Reshaping a minibinder's interface with triacylglycerol lipase

The target is a mammalian triacylglycerol lipase, a fat-hydrolyzing enzyme, and the sequence here may cover just one domain. Its site combines a helix face, a neighboring strand and several loops, mixing hydrophobic side chains with exposed backbone.

Target sequence: ILGLWTVTLLLLGKEVCYVDLGCFVDDDPWGGTLIRPLKVLPWSPETINIHFLLYTNENPNYFQMLQPSEPSTIEYSNFKTDRKTRFVIHGYIDKEKTVGRQTCNMFQVEQLNCICGDWKEGSQTTYTQAANNIRVMGAEVANTIKVLSVSRKLLSVPYSYCLGALGNPDLYC

The starting binder, 65 residues long: MRPRIRVSRNGEPVPPDDLLTDYEVLMEIYNAAAGILEVLPDAPVTIWVRLPDGDEVTLEFTNED

Predicted structure:
């Protein structure tokens, strides 16, 4: 019994791996440094509750949810391979809802795929935990880009990222 | 992996040690970029951020060295 508990403690304090996203350590530079003394592991994408919400010129007032694990959500969406793709991610404690949609709508003068990343639950915790959770959010953005590239096969347009900072509702790409 | 970072504020390059003065904002962005580069290690990453004071910061991340 004691041996099992010892092994469990060692495994919990070092590294976590998530499917398609890789592994995340709690060591330098993420924790155990002078500036960032607390070591924490990021939550899973499911616990963070990550969602990607597509707005296009064809659906400016409602989103279509994109799930990288379900390529049909991309296939039957309004995503267009001949347009720029912009990701808009809200910051710590913020919310995607109206701010994300408003940001995407500000760019209606040009035709683009605007994908809002909603990580509200993973951003509404201690700052140290949220700062580590955003590592997983970034990995999920990249994984979504990989899936978009494969699912559309002819996708050759450049992409750009927008990332929300704490207390900054206006994020451009 | 530890990405290399170059920072510009309002179009002017700034030393990366300015991270200490705007630490939380830039560390959020650094952490997100590290996540991106973990999955797409060969893709250069450029992130644009408007700070609460209205300044624009551009961060360029690469997996060099």

None of these binders has been made or assayed, so every structure, contact and outcome is a prediction.

The binder's first helix supplies most of the starting interface, with A32, I36 and V39 lying along the target helix from I134 to A142. Its second strand places V45, I47 and V49 against target Y161, L163 and L171. Each trial makes one or two swaps in the best binder so far, which I call the reference.

Trial 1 makes G35->N and R50->M, a probable impairment of predicted binding. Binder G35 sits in the helix, just brushing target R135, G138 and A139, while R50 on the strand rests against target D170. The variant has no reliable pose, so its contacts are unknown. Crowding at position 35 is plausible, but either swap could be responsible.

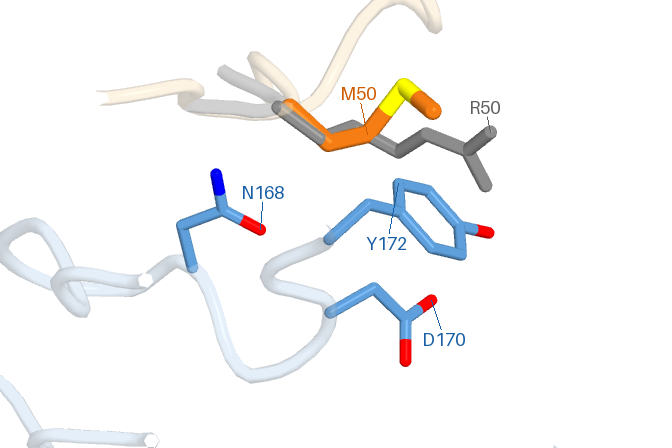
R50->M overlaid on the reference pose near target N168, D170 and Y172, with the old side chain gray, the new one orange and target residues blue. Each close-up shows one of several predicted models, with close polar atoms joined by dashes; some don't hold up in repeat predictions, and the text doesn't count them.

In trial 2, E28->F with R50->K lowers predicted binding. Binder E28, on the helix, lies against target Y127 and L166. Phenylalanine puts a rigid ring there, while lysine keeps the charge at position 50. The ring is the more drastic change, but with no trustworthy placement for the variant, I can't assign blame.

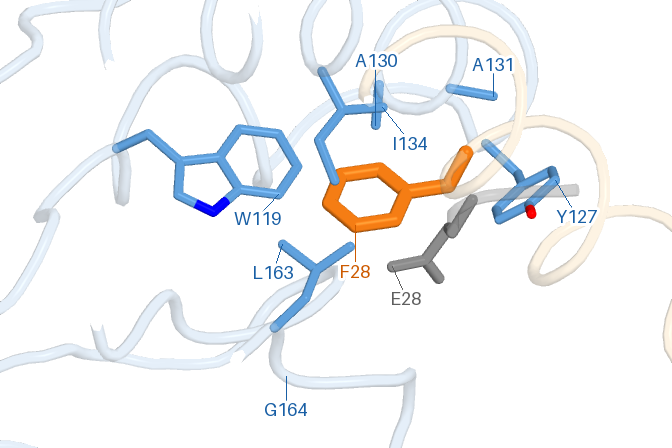
E28->F overlaid on the reference pose, near target W119, Y127, I134 and L163.

Trial 3 makes G35->E alone, and the modelled interaction loses strength against the reference. No convincing pose emerges. Glycine lets helices approach closely, so a long, charged side chain probably has trouble fitting opposite target G138 and A139.

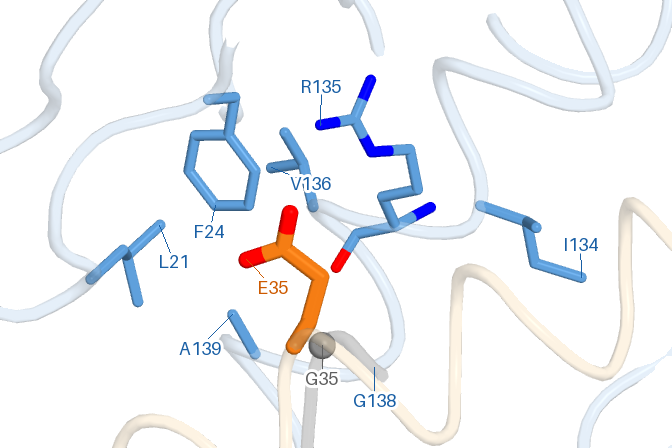
G35->E overlaid on the reference pose, facing target R135, G138 and A139.

Following N31->H and E38->K in trial 4, the target is expected to be bound about as well as by the reference. On the binder helix, histidine keeps N31's packing against target W30 and R135 but trades a hydrogen bond to the target A131 backbone for simple contact. Binder E38 hardly reaches the target, whereas K38 hydrogen-bonds to the backbone of target C23 and touches F24. Gain and loss may cancel, and neither swap is kept.

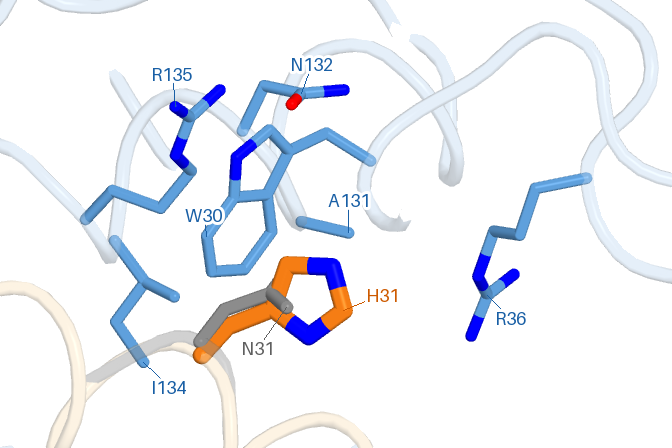
N31->H among target W30, R36, A131 and R135.

Trial 5, N31->Q, is a likely setback for predicted binding. The variant can't be placed with confidence. Glutamine carries the same amide one carbon farther out, which suggests that the bond to target A131 depends on asparagine's shorter reach.

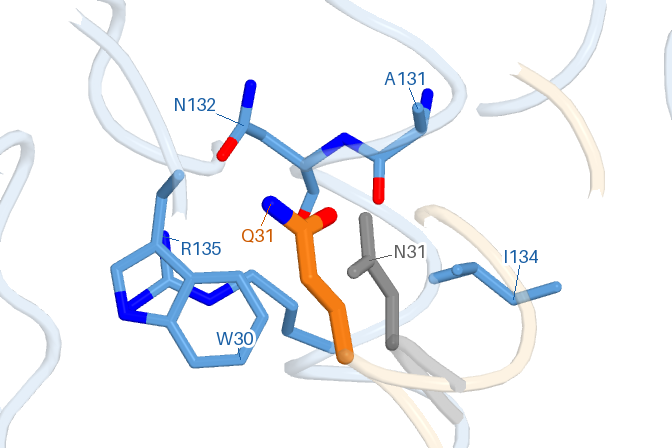
N31->Q overlaid on the reference pose, beside target W30, A131 and R135.

In trial 6, E24->R with A34->I reduces computed binding. Both are helix positions: E24 touches target Y127 and bonds to it through its own backbone, and A34 sits against target W30. A branched isoleucine might crowd that tryptophan, but there is no dependable pose to check, and the swaps aren't separated.

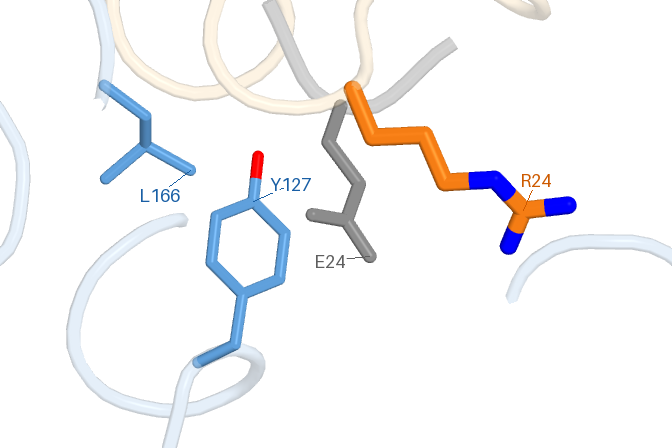
E24->R overlaid on the reference pose, near target Y127 and L166.

Trial 7 makes P52->F, and the predicted interaction is weaker than the reference's. Binder P52 is a loop residue that only grazes target N168. The variant's pose is uncertain, so contacts offer no explanation, though losing proline's rigidity could alter the loop.

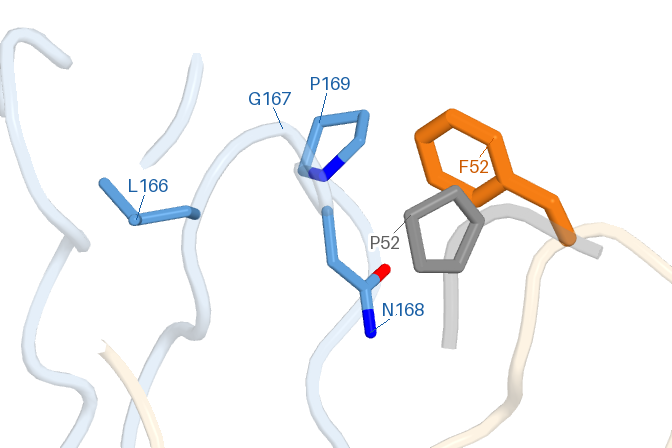
P52->F overlaid on the reference pose, beside target L166, G167, N168 and P169.

After N31->D and V39->L in trial 8, the target should be bound less well, according to the prediction. Aspartate lacks the side-chain donor that binder N31 offers the target A131 backbone. Leucine enlarges a helix residue already nestled among target L21, A139 and A142. Either could hurt, and no reliable pose distinguishes them.

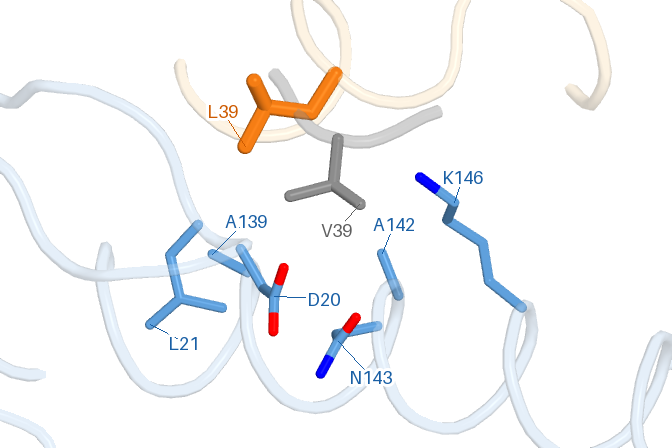
V39->L overlaid on the reference pose, among target L21, A139 and A142.

Trial 9, A32->F, is a large probable improvement in modelled binding. From the middle of the binder helix, alanine reaches only target I134 and L163. Phenylalanine keeps those and adds I89, G138, V141 and Y161, apparently filling a hydrophobic pocket between the target's helix and strands. Binder M27 also gains contact with target Y127, and binder V49 with target Y172. This single swap earns the credit, and the variant becomes the reference.

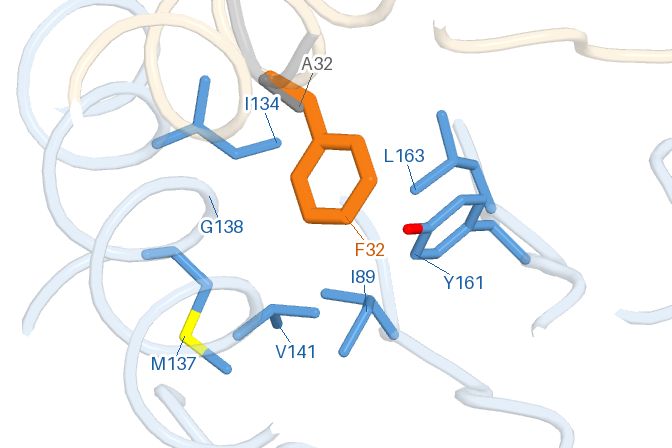
A32->F among target I89, I134, G138, V141, Y161 and L163.

In trial 10, N31->S with V45->Q lowers predicted binding. In the new reference, binder N31 also hydrogen-bonds to target R36. Serine keeps that bond but loses the one to target A131, along with the packing against W30 and R135. On the strand, Q45 still touches target Y161, while binder M27 and E28 lose packing against target Y127. The contacts point toward serine being too small, although it isn't tested alone.

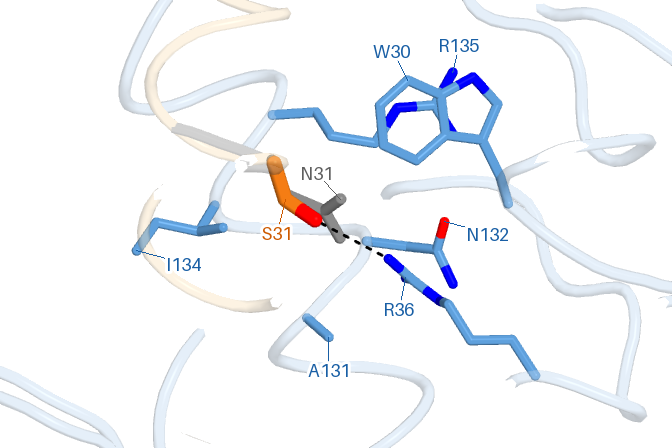
N31->S beside target W30, R36, A131 and R135.

Trial 11 makes F32->Y and L40->V, and the computed interaction loses strength. Tyrosine stays in the pocket and hydrogen-bonds to target W119 and the H90 backbone, but gives up V141 and Y161. In the binder loop, L40 lies against target A142, I145 and K146, whereas valine scarcely reaches A142. The new bonds may not repay the cost of burying a hydroxyl, or the shorter loop side chain may account for the loss.

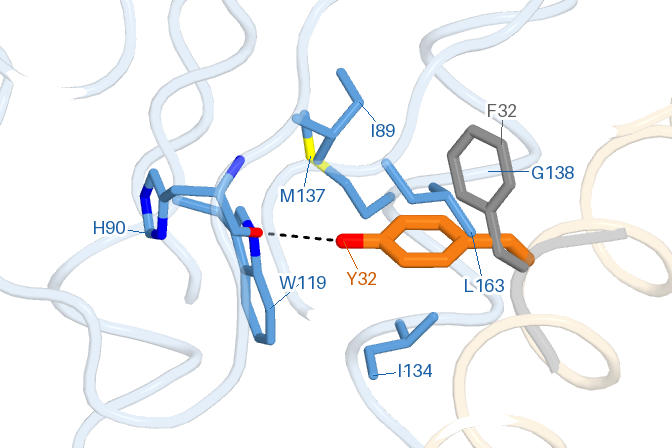
F32->Y among target I89, H90, W119, I134 and L163.

Following E28->Q and I47->V in trial 12, the target is predicted to be bound better than by the reference. Binder E28 touches and hydrogen-bonds to target Y127. Glutamine keeps the packing, adds target L166, and bonds instead to the backbones of Y92 and L166. Its amide can donate hydrogen bonds, as a carboxylate cannot, which probably suits these loops. On the strand, V47 settles against target L163, which I47 only skims in the reference. Binder V25, I29 and P52 also gain contact with target L171, L166 and D170, respectively. Both swaps carry forward and share the credit.

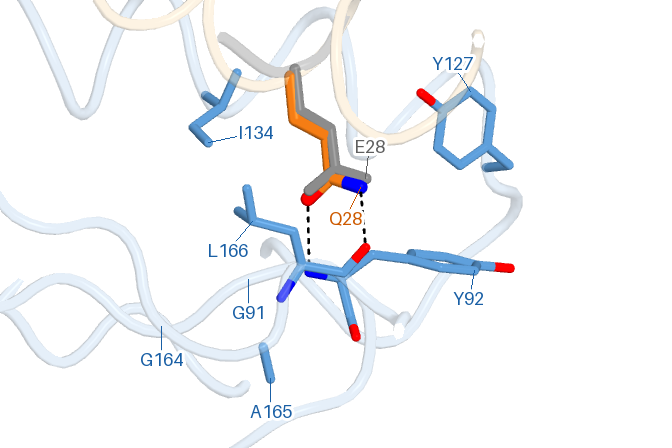
E28->Q near target G91, Y92, Y127 and L166.

Trial 13, Q28->E with F32->A, is a large probable impairment of computed binding. Glutamate loses the bonds to the target Y92 and L166 backbones, and alanine again reaches only target I134 and L163. Binder V25 and I29 come away from target L166 too. Only I47->V remains of the accepted swaps, so it evidently can't sustain the gains alone.

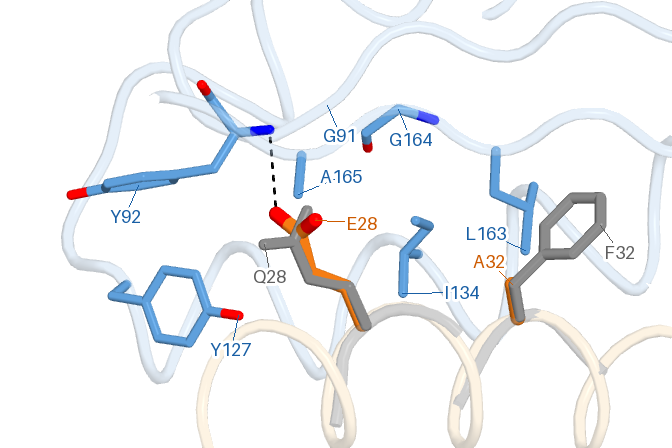
Q28->E and F32->A with target Y92, Y127, I134 and L163.

In trial 14, N31->L with V45->I sharply lowers predicted binding. Leucine touches target W30, A131, I134 and R135, but can't make asparagine's hydrogen bonds to R36 and the A131 backbone. Binder I45 keeps valine's contact with target Y161, while binder Q28 loses its bond to target L166. My inference is that hydrophobic contact is a poor substitute for polar bonding at position 31, though I45 may contribute.

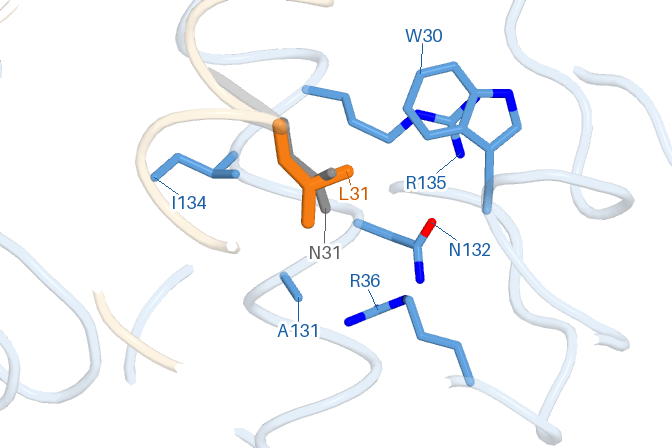
N31->L among target W30, R36, A131, I134 and R135.

Trial 15 makes F32->V and E38->Y, and the modelled interaction weakens relative to the reference. Of phenylalanine's pocket contacts, valine retains only target I134. Tyrosine, where glutamate made only glancing contact, lies against target G22 and C23 and bonds to the C23 backbone. That gain at the rim seems insufficient to offset a mostly vacated pocket.

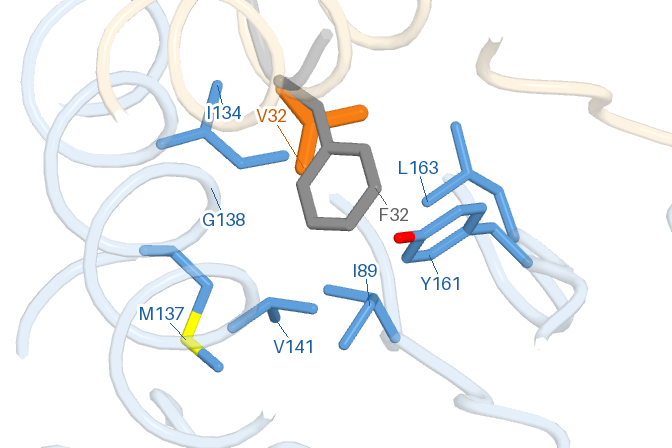
F32->V with target I89, I134, V141, Y161 and L163.

With R2->Q and F32->L in trial 16, the target is expected to be held less tightly than by the reference. Binder R2, in the N-terminal loop, forms a salt bridge with target D28, while glutamine makes no lasting contact. Leucine reaches target I89, I134, M137 and G138 but misses V141, Y161 and L163. It seems to span the pocket less fully than the ring, although the missing salt bridge could matter too.

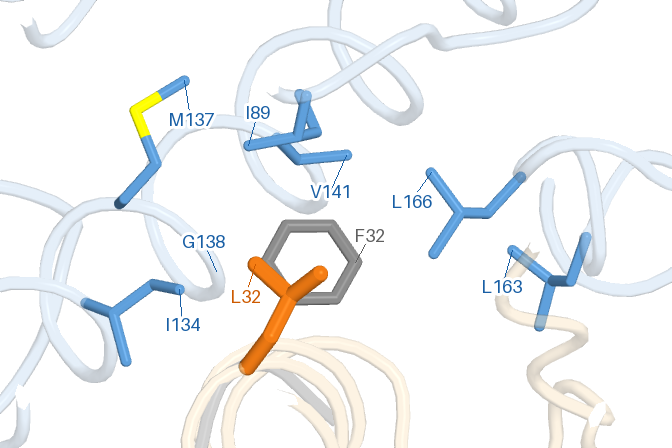
F32->L among target I89, I134, M137, G138 and L163.

Trial 17, E24->R with E38->A, is a probable improvement in predicted binding. Binder R24 keeps the same backbone bond and packing with target Y127, and alanine drops E38's faint contacts with target L21, G22 and C23. The contacts don't explain the gain. Reduced negative charge or alanine's preference for helices might. Both swaps are kept. E24->R also appears in the unsuccessful trial 6, but with a different partner and reference, so its own effect is unresolved.

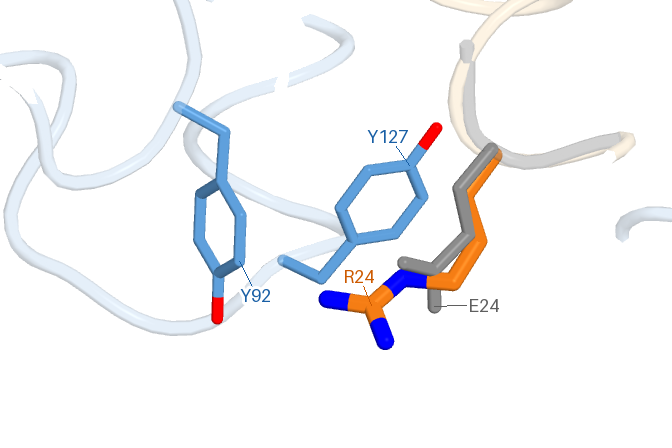
E24->R beside target Y92 and Y127.

In trial 18, V49->A with D65->N reduces computed binding. Binder V49 now only brushes target L163, L166 and Y172, and alanine similarly skims L171 and Y172. The binder's terminal residue 65 has no stable target contact in either form. Elsewhere, binder V25 loses target L171, and target L166 loses its bond from binder Q28 and its contact with I29. Valine may support these neighbors, though a charge effect from N65 can't be excluded.

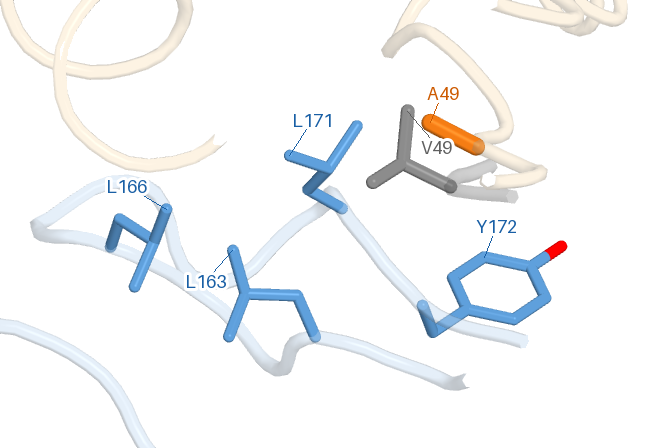
V49->A near target L163, L166, L171 and Y172.

The best design overall comes from trial 17. It carries E24->R, E28->Q, A32->F, E38->A and I47->V, has a confidently modelled interface, and is predicted to bind far better than the start.

Final sequence: MRPRIRVSRNGEPVPPDDLLTDYRVLMQIYNFAAGILAVLPDAPVTVWVRLPDGDEVTLEFTNED

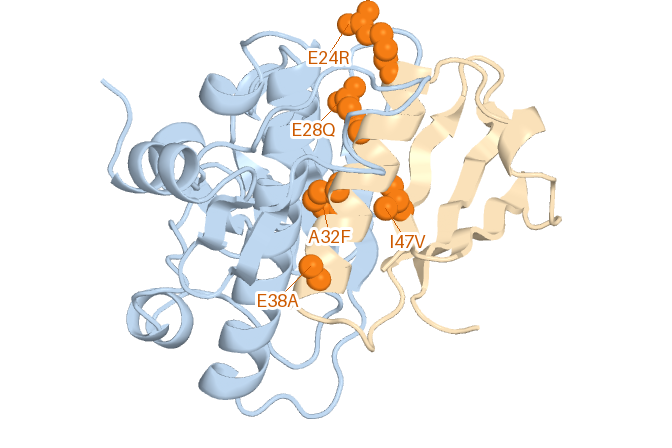
The whole final complex, with the target pale blue, the binder pale orange and side chains that differ from the start as orange spheres.

Above all, the predictions favor phenylalanine at binder position 32, spanning the pocket lined by target I89, I134, V141, Y161 and L163. Variants with smaller residues or tyrosine there fare worse, although each carries a second swap. Beside that anchor, the predictions favor amides of particular lengths: Q28 for the target Y92 and L166 backbones, and N31 for target R36 and the A131 backbone. Among replacements for N31, only histidine, paired with K38, holds level.

Around this core, the favored binder keeps hydrophobic I36, V39 and L40 along the target helix and valines at 45, 47 and 49. Its W48 and R50 pair backbone to backbone with target Y161 and Y172, and its R2 meets target D28. Binder R24 and A38 are favored together, for unclear reasons. The predictions argue against replacing G35 with glutamate or P52 with phenylalanine and, more tentatively, against giving up pocket packing or central hydrogen bonds for extra contact elsewhere.